# A nanobody against a Deinococcus CopG family regulator

The target is a CopG family transcriptional regulator from Deinococcus, possibly just one domain of it. The binder is a 112-residue nanobody.

Target sequence: MTQVKFGRHLHEKPPFEINDLTFSGLPLSLAEERRLATSGEGETEADLMNAVLDALAEVLNARAQGRHVDAGWLTENLAPADVEGILDYLRTGTAS

Starting nanobody: EVQLVESGGGLVQAGGSLRLSCVASGITVHINPLAWYRQPPGNERDWVATIKLFTTEYADSVKGRFTVSRDNAKNTLYLQMNSLEPEDTATYYCWDRINNIWGQGTLVTVSS

Folding the sequences together gives this model.
Amino acid sequence: MTQVKFGRHLHEKPPFEINDLTFSGLPLSLAEERRLATSGEGETEADLMNAVLDALAEVLNARAQGRHVDAGWLTENLAPADVEGILDYLRTGTAS
Amino acid sequence: EVQLVESGGGLVQAGGSLRLSCVASGITVHINPLAWYRQPPGNERDWVATIKLFTTEYADSVKGRFTVSRDNAKNTLYLQMNSLEPEDTATYYCWDRINNIWGQGTLVTVSS
């Protein structure tokens, strides 16, 4: 093959689960990264996490193979390390 | 627009300590993976540390001596540098990988 192709779908990872819900492994888009980047601006520590979880819910719902989630559900079903782990999983090409 | 502004550099004797600051605007330091790099005189930029939401990683040369932290209320990233050595002399930069934005840098000089 001599053609060069681009697109996030070429880097899609296996689907993953949060409890009984399945999400595609489509990497974060630049738009999604920017949405995450501005989440929680100017908030206290507790409000920062809720803002992060709102943004994460949007990202997850774009990948949902079943029901959608919200920040409340994520609060009850994710440990703090899971938030970072999901973001790391969806980031293309990041080693560190 | 995203901006990063470093400060706190200066002259310090070997064995001393210094704390650098990186004030961010246009992003939050809470969730964005940010990094410290340094450029020794006449050399390439070297990775120093990365801070993510819950984890930090350090270059082997600074482990145990440098600590990255942040103050979310001030939207500021810090680099605490202890037990400084002359090899730590460099211009220190903070970096936002997602937006590919660098600060202007702050010079740290460690004298023997």

The site includes helical target residues such as Ala37, Leu48, Met49, Val52, Glu84 and Asp88, and loop residues such as Pro80 and Arg91. Numbering runs sequentially along each chain, not by an antibody scheme.

All structures and binding changes here are computed, and none is confirmed by measurement. Each mutation is made in the nanobody and judged against the incumbent, the best design so far.

## The CDR1 and CDR2 loops

What does F54W do? In CDR2, Phe54 rests against the target's Met49, Pro80 and Glu84, and makes a backbone hydrogen bond to Glu84.

Prediction: The mutation is deleterious, and the mutant cannot be placed reliably on the target. The larger indole ring may not fit here.

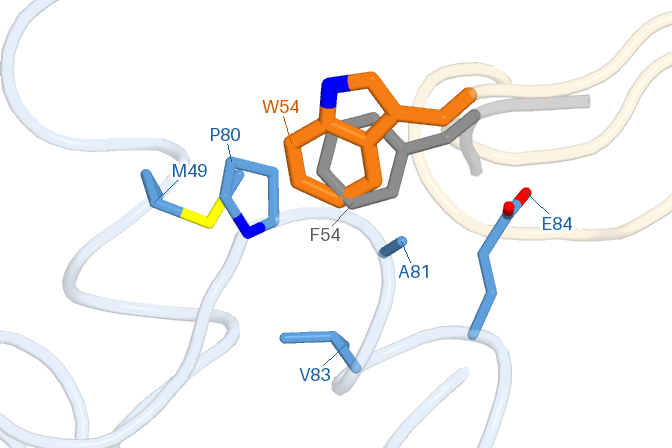
F54W beside target Met49, Pro80 and Glu84, with the old side chain gray, the new one orange and target residues blue. Only one of the repeated predictions is pictured each time, with dashes for its possible hydrogen bonds; the text counts only contacts that most of the models share.

How does T28I fare? Thr28, in CDR1, hydrogen-bonds to the backbone of target Ala37 and Ser39 and lies against Thr38 and Glu41.

Prediction: It underperforms in silico, with no dependable binding mode. Isoleucine keeps threonine's branching but lacks the hydroxyl, which probably anchors the loop to the target's backbone.

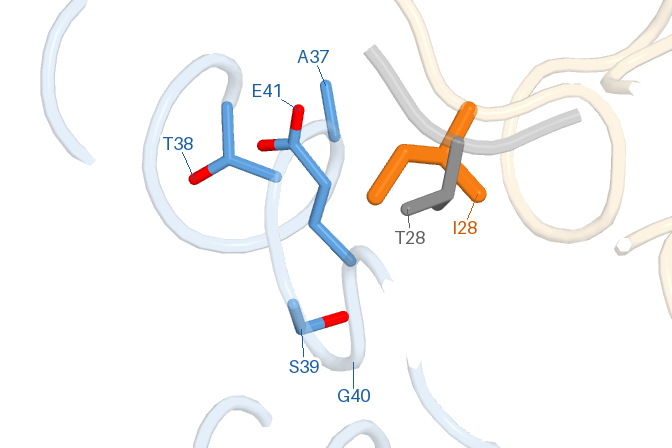
T28I with target residues Ala37 through Glu41.

What follows from N32P? Asn32, also in CDR1, touches target Ala37 and hydrogen-bonds to its backbone.

Prediction: Proline is deleterious, and the modelled complex is uncertain. It cannot donate a hydrogen bond and may bend the loop unfavorably.

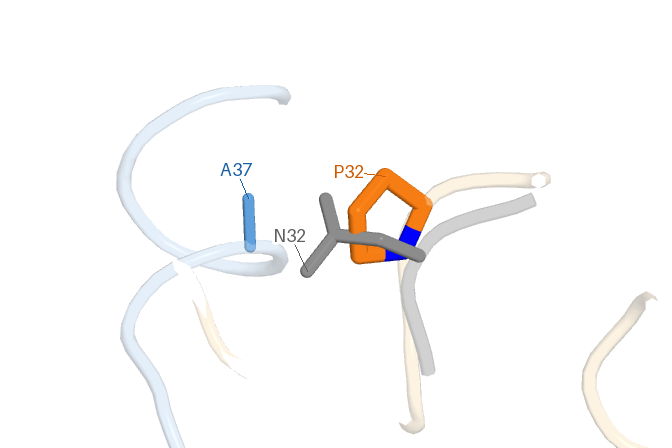
N32P next to target Ala37.

And N32M, which replaces the same Ala37-contacting amide with a flexible, nonpolar chain?

Prediction: This mutant also underperforms, without a trustworthy pose. Since methionine constrains the backbone far less than proline, loss of polarity may be the shared problem.

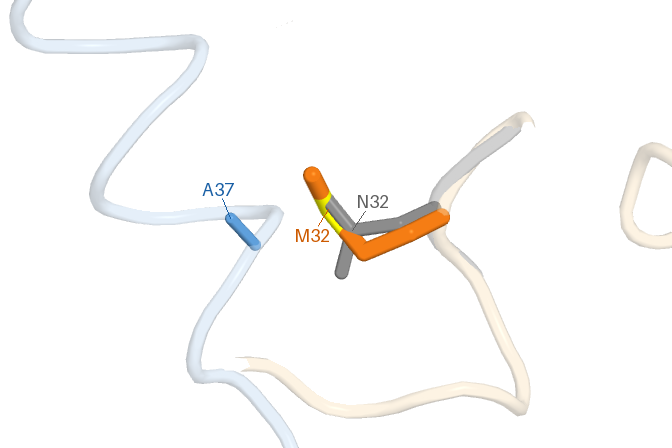
N32M, overlaid on the earlier design's pose, near target Ala37.

What is the effect of K52I? Lys52, in CDR2, leans on target Glu84 and forms a salt bridge with Asp88.

Prediction: The change is deleterious and leaves the docking unresolved. Isoleucine has no charge to offer this acidic patch, a likely cause.

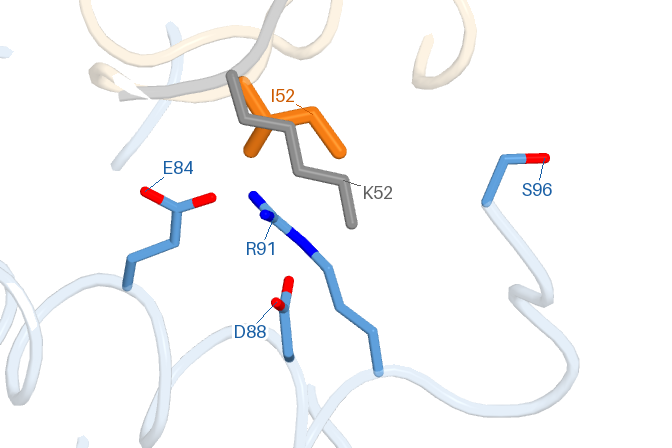
K52I, overlaid on the earlier design's pose, near target Glu84 and Asp88.

Where does T55S land? Thr55, in CDR2, sits against target Glu84 and hydrogen-bonds to it through both backbone and side chain.

Prediction: It is neutral, so the incumbent stays. Serine keeps both bonds and loses the packing, suggesting that the methyl group matters little.

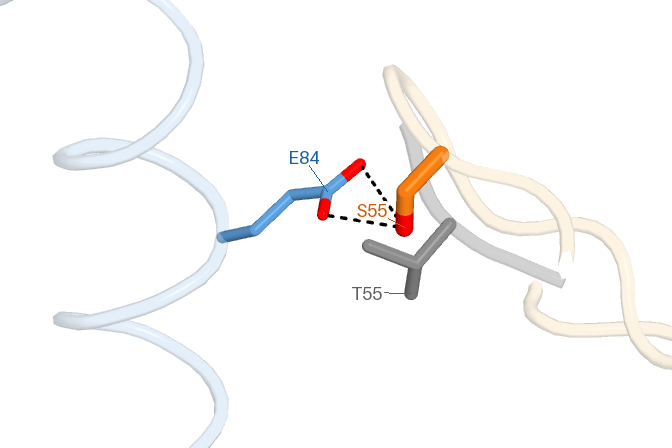
T55S beside target Glu84.

## The CDR3 loop

What comes of N99Y, where Asn99 has no consistent contact with the target?

Prediction: The mutant performs about the same and is not kept. Tyrosine only grazes target Arg34 and Ala37, while the nanobody's Asn32 loses its hydrogen bond to Ala37. The position seems peripheral.

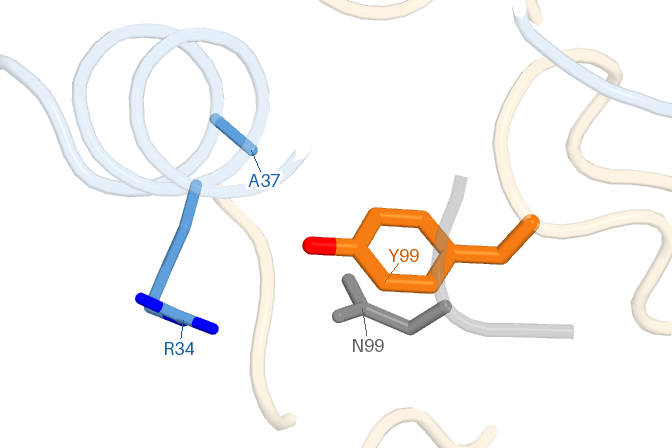
N99Y near target Arg34 and Ala37.

## Around the target's Ala37, Met49 and Glu84

How does H30F compare? His30, in CDR1, lies against target Leu48.

Prediction: It outperforms by a wide margin and becomes the incumbent. Phe30 reaches Leu48, Met49 and Val52, a hydrophobic patch that probably suits a nonpolar ring better than a polar imidazole.

Nearby, the nanobody's Leu53 gains contact with Met49 and a backbone hydrogen bond to Glu84. Its Thr28 loses a hydrogen bond to Ala37 and contact with Glu41, and its Ile31 leaves Leu36.

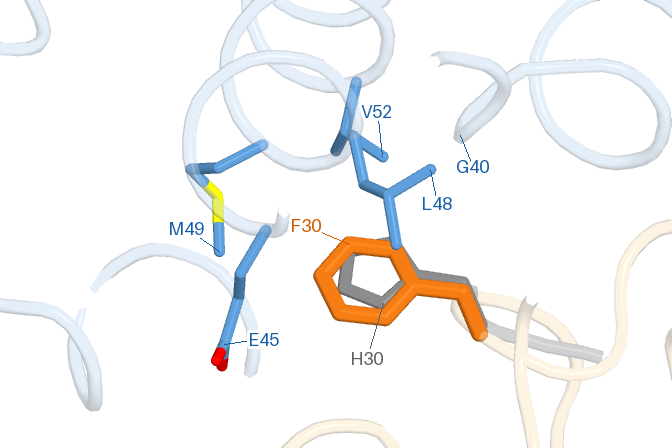
H30F with target Leu48, Met49 and Val52.

With Phe30 in place, what does N32Q do? It lengthens by one carbon the amide side chain that meets target Ala37.

Prediction: The mutation is beneficial and is carried forward. Gln32 touches Ala37 without hydrogen-bonding to it, while the nanobody's Thr28 regains its lost bond there. Asparagine's own bond is therefore dispensable in this background. Taken with proline and methionine, this suggests that a polar amide helps the loop sit well.

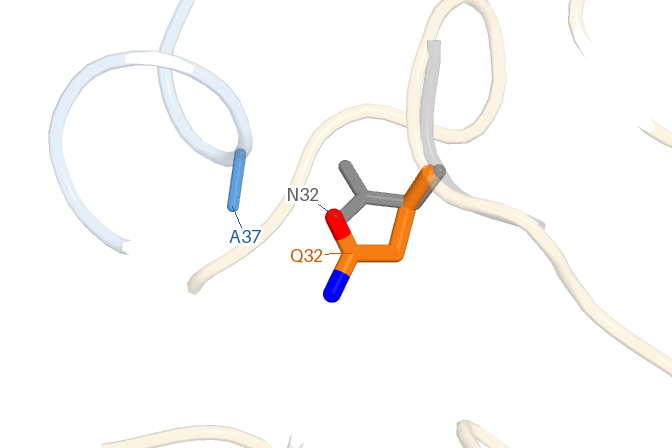
N32Q next to target Ala37.

What about F54Q, which removes the ring lying on target Met49, Pro80 and Glu84?

Prediction: Glutamine outperforms in silico and joins Phe30 and Gln32 in the incumbent. It hydrogen-bonds to the backbone of Pro80, touches Ala81 and keeps the backbone bond to Glu84, although the nanobody's Thr28 loses contact with Ser39. Given the tryptophan result, this spot appears to reward a slim polar group over aromatic bulk.

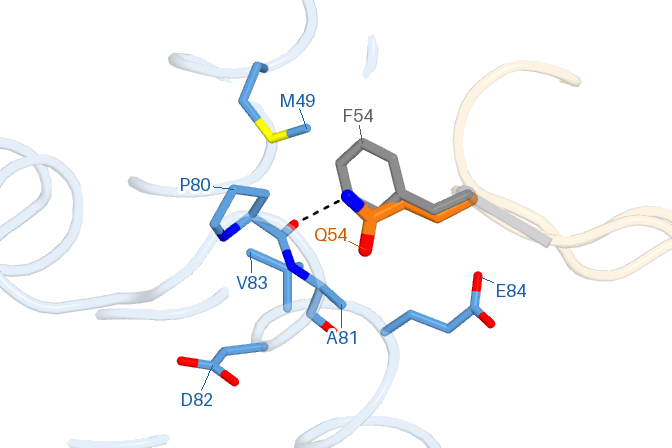
F54Q with target Met49, Pro80, Ala81 and Glu84.

## Along CDR2

How does L53H turn out? Leu53 nestles against target Met49 and Val83, with a backbone hydrogen bond to Glu84.

Prediction: It is strongly deleterious. Histidine retains only the Val83 contact, and its polar ring probably suits these greasy neighbors poorly.

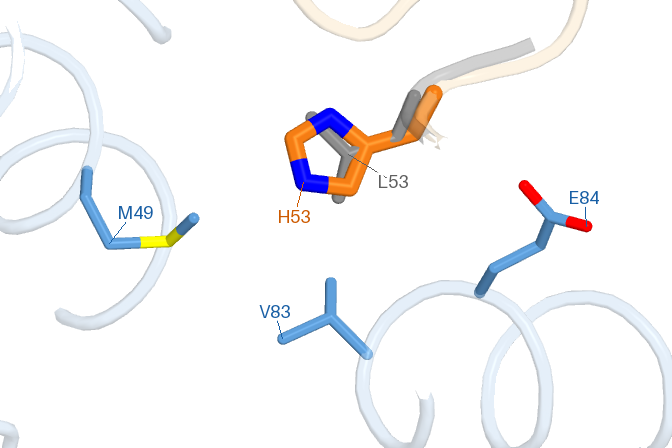
L53H among target Met49, Val83 and Glu84.

What happens with T50W, where Thr50 just brushes target Ser96?

Prediction: The mutant underperforms. Tryptophan finds no lasting contact with the target, and the contacts offer no clear reason for the decline.

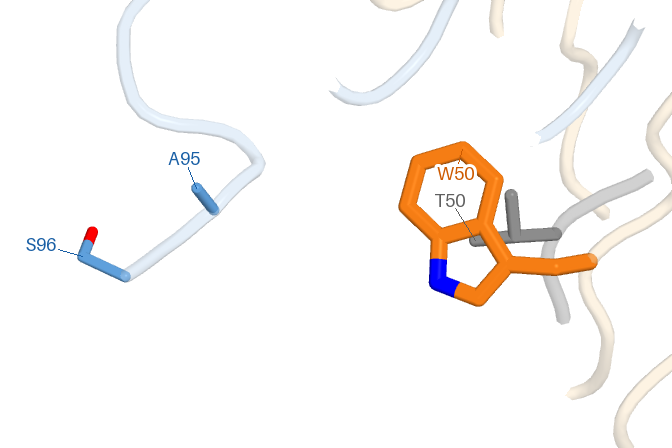
T50W near target Ala95 and Ser96.

What does L53I do, exchanging the leucine on target Met49 and Val83 for its isomer?

Prediction: It is deleterious. Ile53 keeps the backbone bond to Glu84 but loses both packing partners, even as the nanobody's Ile31 regains Leu36. Leucine's shape seems to matter as well as its hydrophobicity.

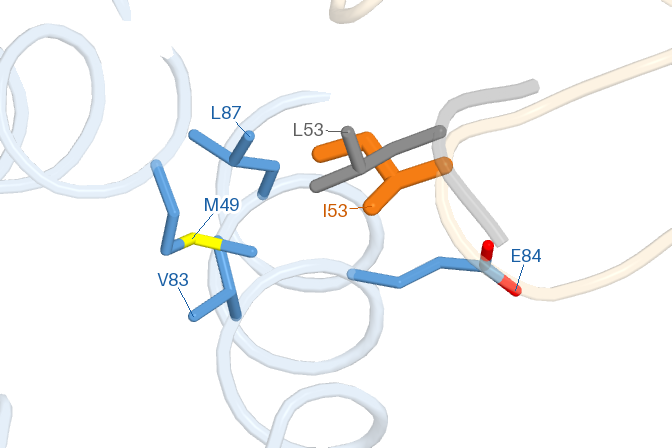
L53I among target Met49, Val83 and Glu84.

How does K52R fare, with another positive side chain replacing the lysine on target Glu84 and Asp88?

Prediction: Arginine underperforms in silico. It forms salt bridges with both acids, but the nanobody's Gln54 loses contact with Ala81. The bulkier group may nudge CDR2, so charge alone does not seem sufficient.

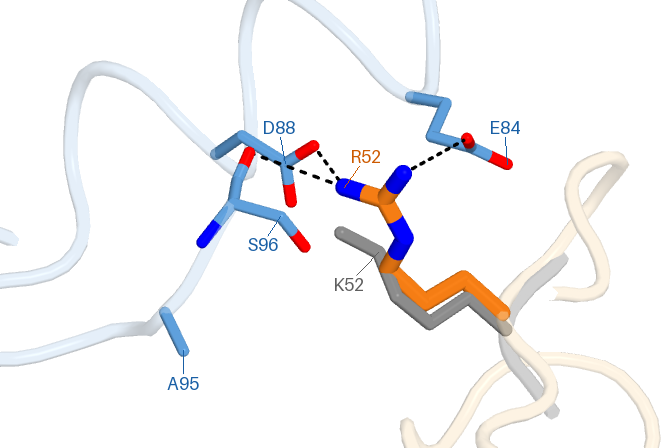
K52R facing target Glu84 and Asp88.

## Around the target's Arg91

What results from P33V? Pro33, in CDR1, rests on target Arg91.

Prediction: The mutation is highly deleterious, and no convincing complex emerges. Proline's rigidity may hold CDR1 in shape.

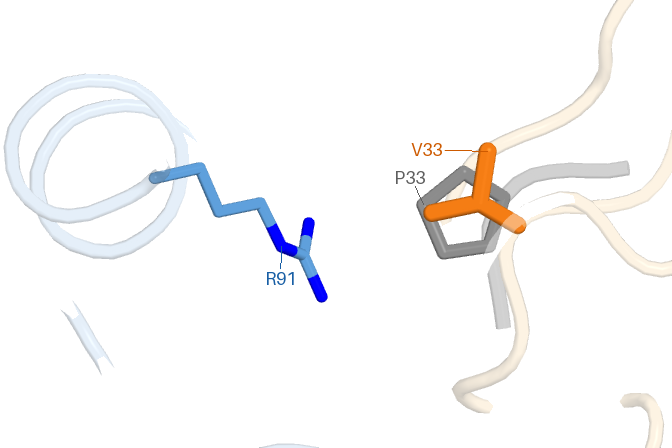
P33V beside target Arg91.

What does I98H do? Ile98, in CDR3, lies against target Glu33 and Arg91.

Prediction: This mutant underperforms badly. Histidine keeps Arg91 and reaches Thr94 but loses Glu33. Isoleucine may fit better against the hydrocarbon stems of the two charged residues.

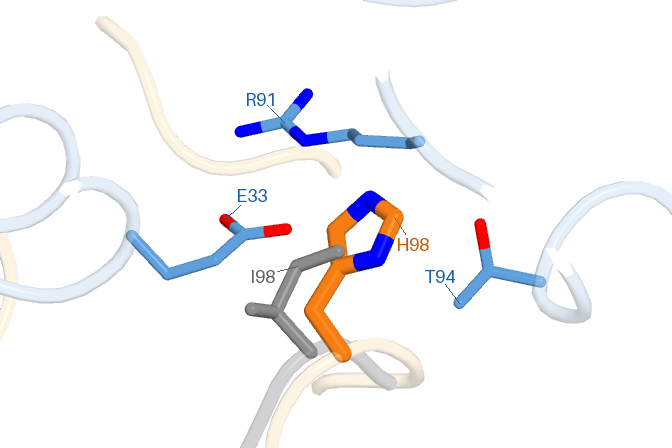
I98H with target Glu33, Arg91 and Thr94.

## The resulting nanobody

The best design overall carries H30F, N32Q and F54Q. It far outperforms the starting nanobody in silico, and its interface is modelled with confidence.

Final sequence: EVQLVESGGGLVQAGGSLRLSCVASGITVFIQPLAWYRQPPGNERDWVATIKLQTTEYADSVKGRFTVSRDNAKNTLYLQMNSLEPEDTATYYCWDRINNIWGQGTLVTVSS

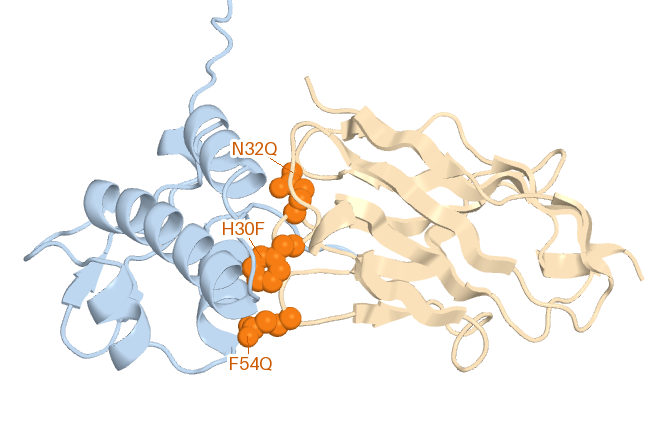
The whole final complex, with the target pale blue, the nanobody pale orange and the changed side chains as orange spheres.

## What this target wants

The predictions favor hydrophobic side chains of the appropriate shape on the target's nonpolar patch: nanobody Phe30 on Leu48, Met49 and Val52, and Leu53 on Met49 and Val83. Around these they favor polar residues, with Thr28 bonding to the backbone of Ala37, Gln32 beside it, and Gln54 bonding to the backbone of Pro80.

On the acidic helix, the preference is for Lys52 opposite Asp88 and a small hydroxyl side chain at nanobody position 55 opposite Glu84. Pro33 and Ile98 are best retained against the target's Arg91.

In the nanobody, the predictions argue against histidine at 30, 53 or 98, tryptophan at 50 or 54, and the nonpolar replacements tried at 28, 32 and 52. Even conservative swaps need care, since both L53I and K52R are predicted to be deleterious.